Side-chain swaps in a nanobody against OLC1v1023494C1

The target was OLC1v1023494C1 from Oldenlandia corymbosa var. corymbosa, possibly a single domain of the full protein, with the sequence: MRQKVVIKVVSMSDHKTRKKALKTVVSCFGVDSIALQGESKDKIEVIGEGMDAVTITKSLRKNVGHAEIVNLGPVD

The starting binder was a nanobody (VHH) of 125 residues: QVQLQESGGGLVQAGGSLRLSCAASGGTISTYSMGWFRQAPGKEREFVAASSSSGGRTYYADSVRGRFTISRDNAKNTVYLEMNSLKPEDTAVYYCAASNVKGGGIVHELVIDFWGQGTQVTVSS

Predicted complex (target, then binder):
Amino acid sequence: MRQKVVIKVVSMSDHKTRKKALKTVVSCFGVDSIALQGESKDKIEVIGEGMDAVTITKSLRKNVGHAEIVNLGPVD
Amino acid sequence: QVQLQESGGGLVQAGGSLRLSCAASGGTISTYSMGWFRQAPGKEREFVAASSSSGGRTYYADSVRGRFTISRDNAKNTVYLEMNSLKPEDTAVYYCAASNVKGGGIVHELVIDFWGQGTQVTVSS
């Protein structure tokens, strides 16, 4: 089953932070695609299979900064 | 330090086929996730296809799924994009891309570490 996880990340207006956040997420298990969302592009939409949203969020907190899950569910 | 050189672009009629090549030097493609992006005039550069460095996974934009195929030849240090059933909306400059990201798809330009110079593909109706 494919899942969609949306994660809000702080300081995404900073180009280095944005790049680091996307690289962190893309490297996690099960990630098939990513996109930036929100008016300020501070949310990462993640689509994939077998993803662990908590692990993705912990990796973001470790590598980047404050991150919180704002949506989680099936793609359809 | 890896350098990417695209070739194989050109003018083709709608419904036709092209194969793009991306020869790498200064590094070995087996250590990189490799991909193709494209940019049409007046539009943002968009993801086309990617091949992960591990796990053997391939990824495609919905607009090209089923028509385009990405592949690698590690012995030639070259990545290919086979483009079939071409449409006028496929007209763009196609860029080869490489990333140090290993297991995931390189589906966003911000995760790309190295870019080629681009090759023009023009599809006439």

The site on the target comprised a helical face (H15, R18, K19, L22, K23, V26 and S27), a strand edge with its neighbouring residues (D32, S33, I34 and L36), and loop residues G30, V31 and E49. Numbering runs sequentially along each chain and follows no antibody scheme. Every structure and every shift in binding described here was predicted by computation, and none was checked by experiment.

In the starting model, the binder's CDR2 met target D32 through a salt bridge from R57 and packing from Y59. In CDR3, V107 lay against target S33, H108 against L22 and I34, and L110 against R18 and L22. Binder V101 and V111 flanked target K23, touching V26 and L22 respectively, while D113 formed a salt bridge with that lysine. Each variant was built on, and compared with, the best design so far, here called the incumbent.

1. The CDR3 swap D113G came out behind the starting design in the prediction. The aspartate had paired with target K23, and glycine offers no charge in its place while making the backbone more flexible. The variant could not be placed reliably on the target, so the missing salt bridge is a likely cause rather than a demonstrated one.

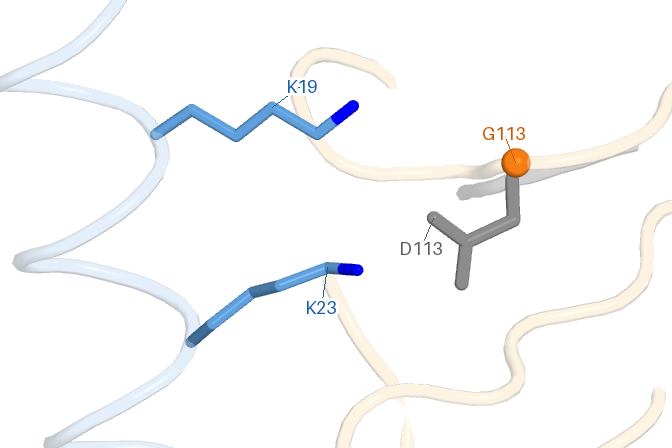
D113G laid onto the earlier design's pose near target K19 and K23, with the old side chain in gray, the new in orange and target residues in blue. Dashes in these pictures mark polar contacts in a single prediction; the discussion ignores those that don't recur across predictions.

2. Combining G105S, V111P and D113G in CDR3 gave a variant that fell behind in the prediction. Binder G105 had grazed target V26 and V31, V111 had rested against L22 and K23, and D113 had supplied the salt bridge. No dependable binding mode emerged. Since D113G had been unfavourable alone, the result says little about the serine or the proline.

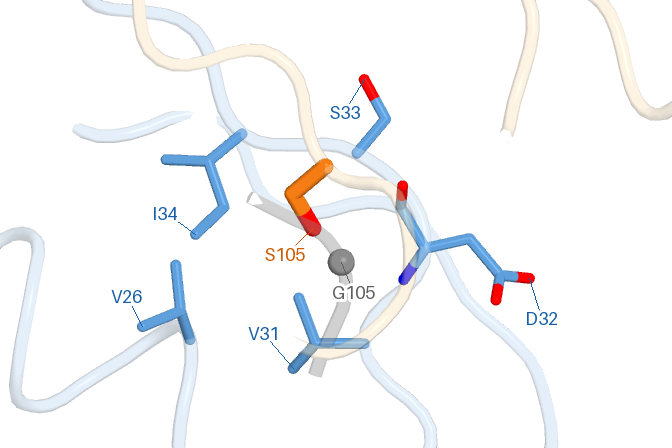
G105S with target V26, V31, D32, S33 and I34.

3. With R57P in CDR2, the prediction put the variant behind. Proline cannot replace the arginine's salt bridge to target D32, and it also constrains the backbone and removes an amide hydrogen. Either effect could have mattered, and the modelled complex was too uncertain to separate them.

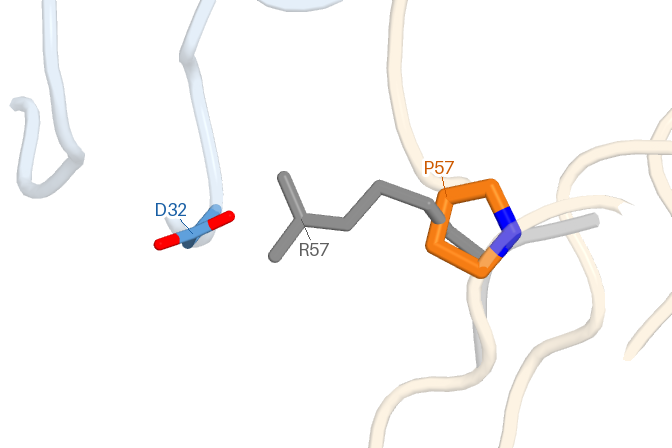
R57P laid onto the earlier design's pose beside target D32.

4. V107N, in CDR3, came out far ahead in the prediction. Valine had simply lain against target S33. Asparagine kept that contact and added a hydrogen bond to the backbone of I34, while binder V111 gained packing against target V26. An exposed strand edge presents backbone groups that a hydrocarbon side chain cannot satisfy, which probably explains the advantage of a short polar one. This variant became the incumbent.

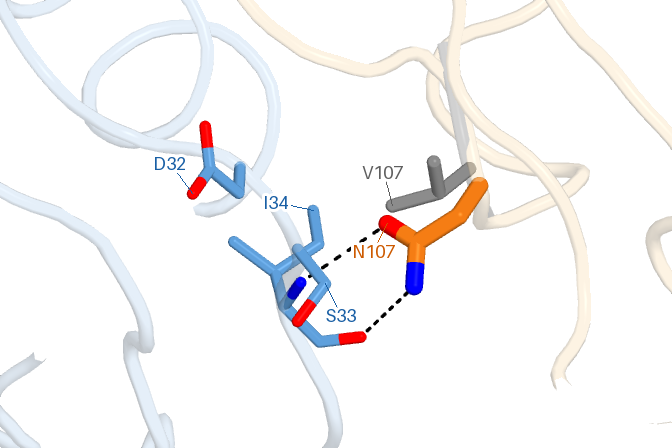
V107N with target D32, S33 and I34.

5. The neighbouring swap I106A landed far behind in the prediction. Isoleucine had only brushed target V26, and alanine made no lasting contact, but the surrounding loop rearranged. Binder N107 lost S33 and traded its backbone hydrogen bond from I34 to D32, and H108 left target L22. New links from binder N100 to target K23 and from D113 to K19 did not compensate. I106 may therefore help hold CDR3 in shape.

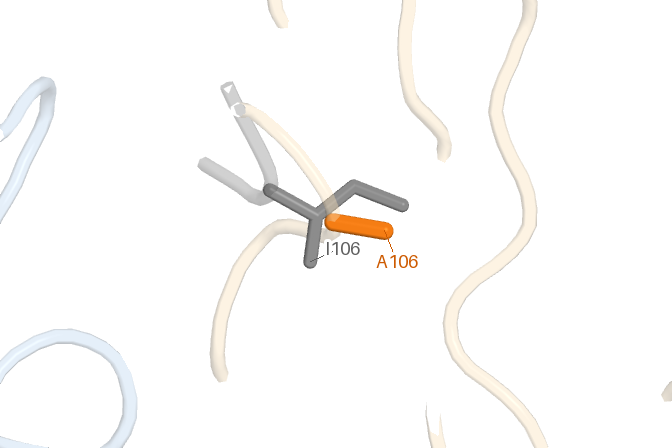
I106A, with no target residue near enough to be drawn.

6. L110W put the variant far behind in the prediction. Leucine at this CDR3 position had lain against H15, R18 and L22 of the target helix. Tryptophan touched the same residues and reached K19 as well, so the contacts alone do not explain the loss. The large, rigid ring may have fitted the helical surface less comfortably.

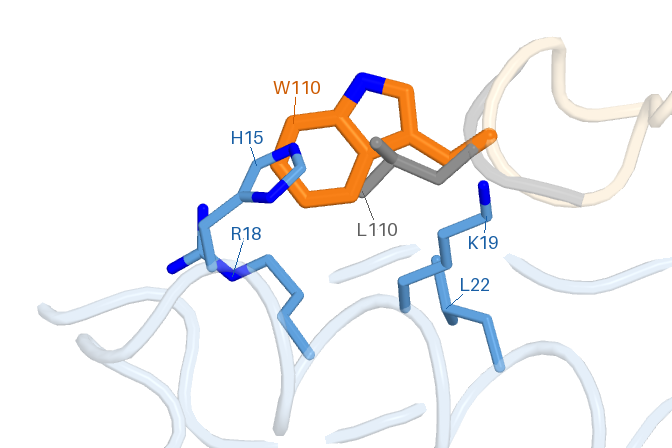
L110W with target H15, R18, K19 and L22.

7. The prediction also placed H108F far behind. This CDR3 histidine had sat against target L22 and I34, between helix and strand, a hydrophobic spot that might seem to suit phenylalanine. Yet the variant found no trustworthy placement. The smaller size of histidine or its polar ring nitrogens may be needed, although the known contacts cannot say which.

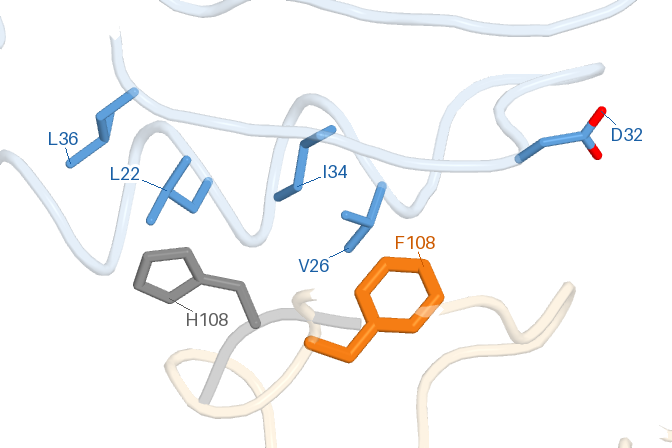
H108F with target L22, V26, D32, I34 and L36.

8. L110I came out well behind the incumbent in the prediction. Isoleucine retained target H15, R18 and L22 and added K19, but binder H108 lost L22 and V111 lost V26. Because isoleucine is the same size as leucine and branches nearer the backbone, it probably disturbed how the neighbours were seated. With the tryptophan result, this suggested that the position needs a particular shape as well as hydrophobicity.

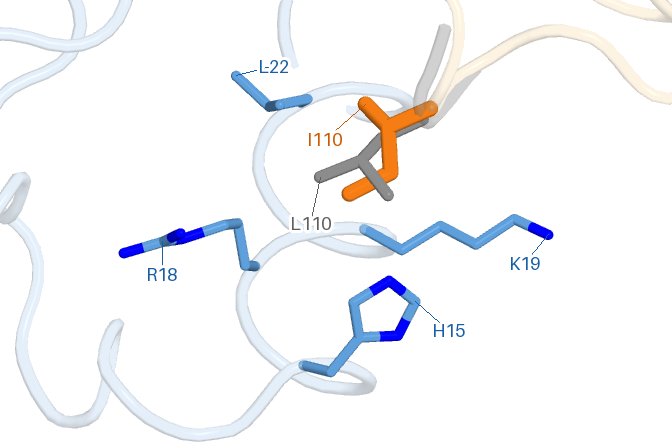
L110I with target H15, R18, K19 and L22.

9. A variant carrying N107S, L110G and V111A finished far behind in the prediction. It shortened the residue bonded to the target strand and stripped away most of the binder's hydrophobic cover for the helix, from H15 to V26. Its position on the target was unresolved. Lost packing is a plausible reason, but no single swap can be blamed.

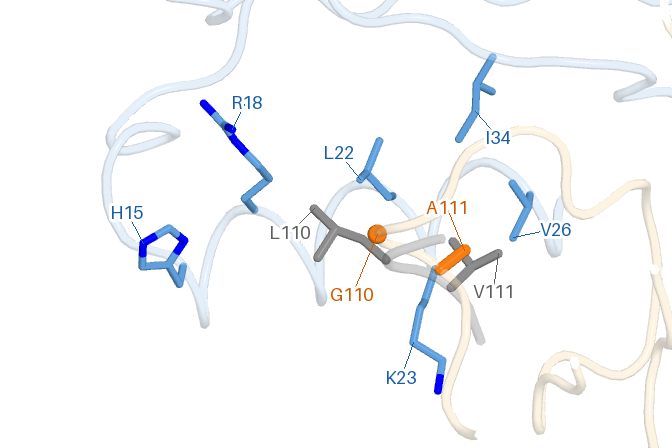
V111A and L110G with target H15, R18, L22, K23, V26 and I34.

10. Lengthening the amide side chain with N107Q left the variant far behind in the prediction. Asparagine had touched target S33 and bonded to the I34 backbone. Glutamine did neither and bonded to the backbone of D32, while binder Y59 lost its packing against that residue. The extra methylene apparently carried the amide to a less useful point on the strand.

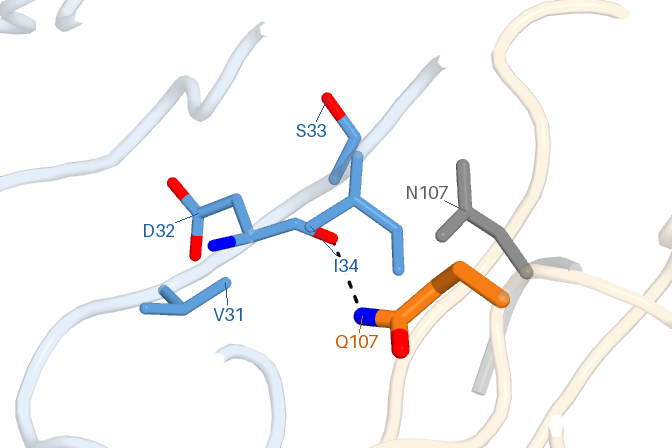
N107Q with target V31, D32, S33 and I34.

11. N107S alone came out behind in the prediction. Serine preserved both the contact with target S33 and the hydrogen bond to the I34 backbone, so the contacts offer no clear explanation. Its deficit was smaller than that of glutamine, consistent with the value of keeping that bond.

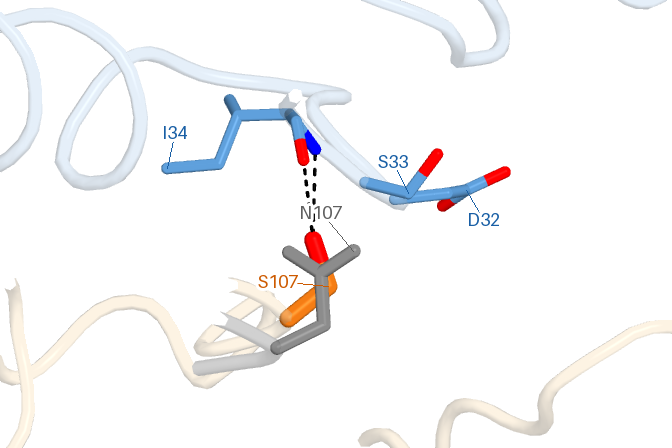
N107S with target D32, S33 and I34.

12. In CDR2, Y59N moved the variant ahead in the prediction. Tyrosine had lain against target D32, whereas asparagine only skimmed it, so no added contact accounted for the gain. A small polar residue may be easier to accommodate than an aromatic ring beside this charged group. The swap was carried forward with V107N in the new incumbent.

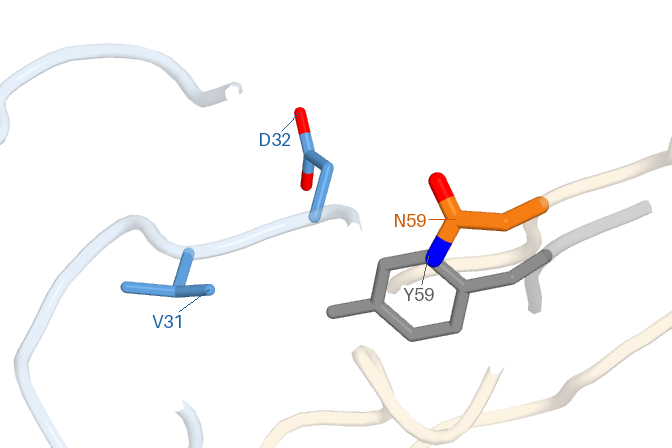
Y59N with target V31 and D32.

13. The CDR3 swaps S99A, V101E and K102P together came out ahead in the prediction. In the incumbent, V101 had rested against target V26. Glutamate extended along K23, V26 and S27 and formed a salt bridge with K23, which also gained a hydrogen bond from the backbone of binder V111. Positions 99 and 102 made no persistent target contact before or after. Glutamate offers the most visible explanation, but alanine and proline may have helped shape the loop, and none was tested alone. All three passed into the incumbent.

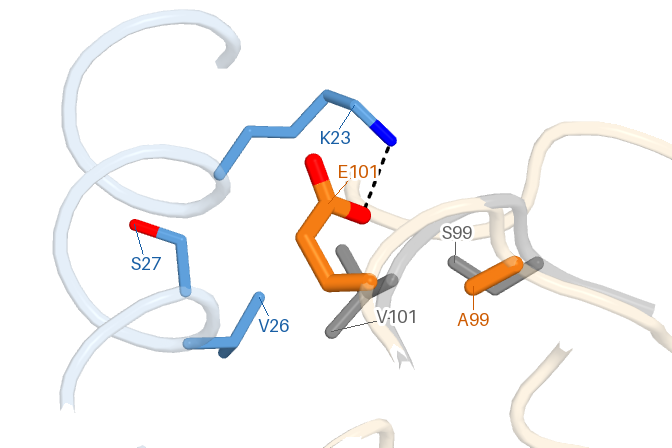
V101E and S99A with target K23, V26 and S27.

14. E101M, G104N and D113S, made together, dropped far behind in the prediction. Both binder carboxylates that had paired with target K23 were removed, and a side chain was added where G104 had passed close to D32. No reliable complex was obtained. The loss of charge pairing is a reasonable suspect, though the glycine swap may have contributed.

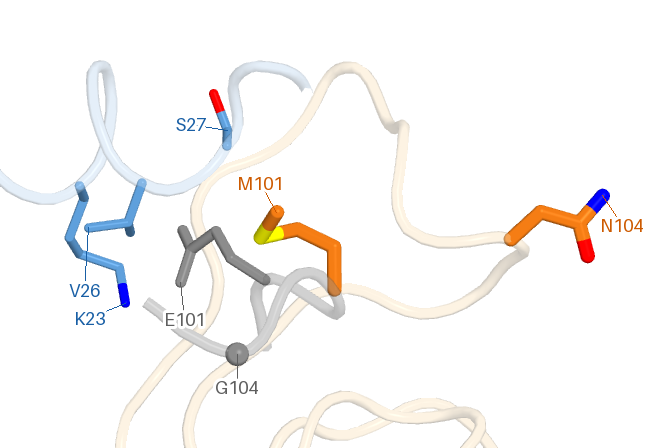
E101M and G104N laid onto the earlier design's pose, with target K23, V26 and S27.

15. The conservative swap D113E came out far behind in the prediction. Glutamate still formed the salt bridge with target K23, leaving the size of the loss unexplained by contacts. With glycine also unfavourable here, the position seemed to need both the charge and the short reach of aspartate.

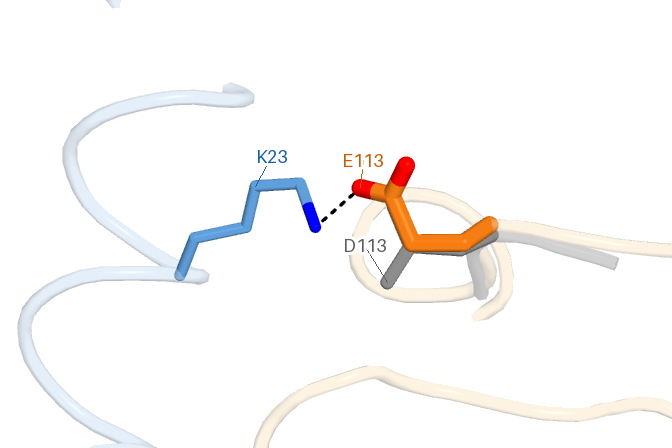
D113E beside target K23.

16. For V111D, the predicted standing was again far behind. Valine had nestled against target L22, K23 and V26, with its backbone bonded to K23, and the variant could not be docked with any certainty. Despite the nearby lysine, aspartate would bring a charge against hydrophobic side chains and close to binder E101 and D113, which probably outweighed any attraction.

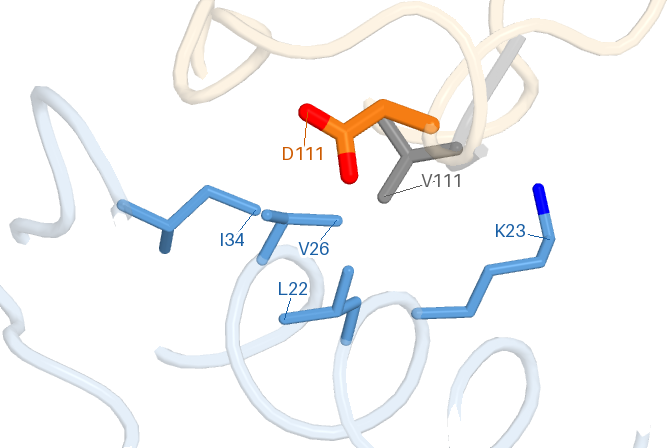
V111D laid onto the earlier design's pose, with target L22, K23, V26 and I34.

17. G104A, G105D and L110P jointly came out far behind in the prediction. The binder's glycines had run close to the target strand, G104 by D32 and G105 along V31 to I34 and near V26, while L110 had covered the helix. The model gave no credible placement. Crowding, repulsion from target D32 and a proline-distorted loop are all possible, and their effects could not be separated.

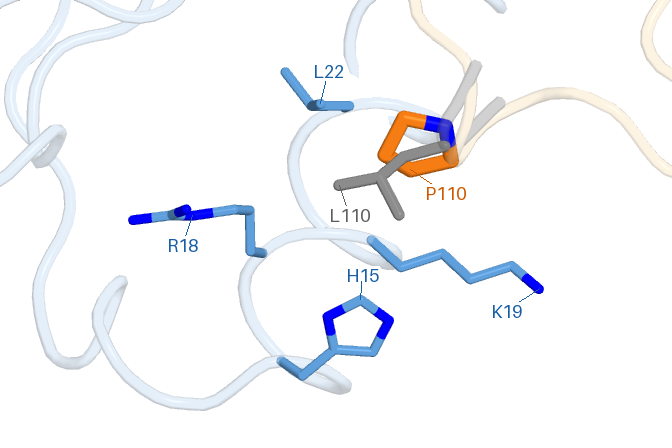
L110P laid onto the earlier design's pose, with target H15, R18, K19 and L22.

18. N107S, made on the current incumbent, came out about level in the prediction. Serine kept target S33 and the hydrogen bond to the I34 backbone, losing only asparagine's packing against I34. The same swap had fallen behind in variant 11, so its cost appeared to depend on the surrounding sequence. The incumbent retained asparagine.

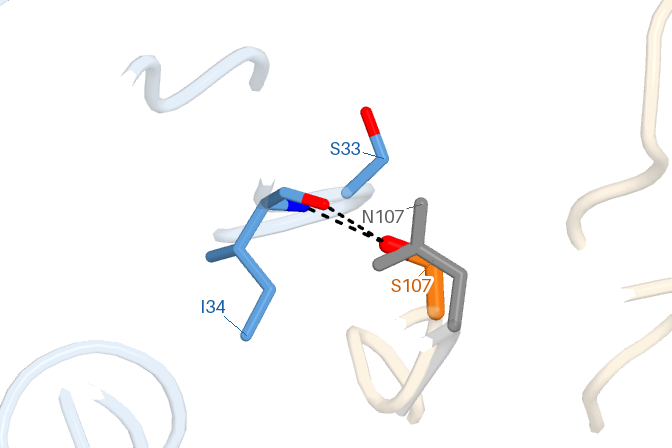
N107S with target S33 and I34.

19. G105N ended far behind in the prediction. Glycine had lightly touched target V26 and the stretch from V31 to I34. Asparagine pressed against V26 and bonded to the V31 backbone, but CDR2 lost contacts: binder R57 gave up its packing and backbone hydrogen bond at target G30, and N59 its hydrogen bond to the D32 backbone. A side chain here probably pushed the binder away from its close fit.

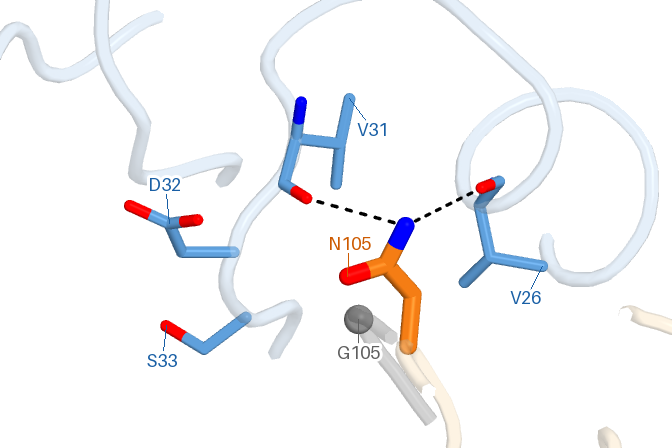
G105N with target V26, V31, D32 and S33.

The best design overall was variant 13, carrying Y59N, S99A, V101E, K102P and V107N. It came out far ahead of the starting design in the prediction, with a confidently modelled interface and the sequence: QVQLQESGGGLVQAGGSLRLSCAASGGTISTYSMGWFRQAPGKEREFVAASSSSGGRTNYADSVRGRFTISRDNAKNTVYLEMNSLKPEDTAVYYCAAANEPGGGINHELVIDFWGQGTQVTVSS

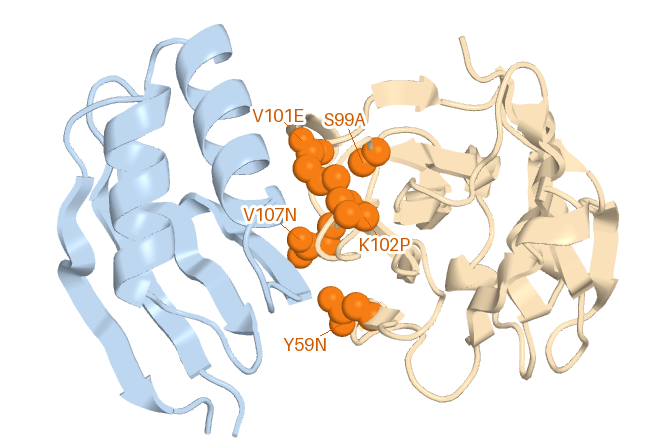
The whole final complex, with the target in pale blue, the binder in pale orange and side chains that differ from the start as orange spheres.

Along the target's strand edge, the predictions favour short polar side chains that reach the backbone. Binder position 107 did best with a hydrogen bond to I34, supplied by asparagine or, in the final background, about equally well by serine. In CDR2, the favoured pairing is R57, bridging to target D32 and bonding to the G30 backbone, with N59 bonded to the D32 backbone.

On the helix, the predictions favour closely fitted packing around target L22 and V26, provided by binder H108, L110 and V111. They also favour acidic partners for target K23: aspartate at 113 and probably glutamate at 101, which was only gained together with A99 and P102.

The predictions argue against greater bulk or different branching at 110, phenylalanine at 108, a buried acid at 111, longer side chains at 107 and 113, and the loss of R57 or D113. They also favour keeping G105 and I106, which touched the target only lightly but appeared to let their neighbours sit properly.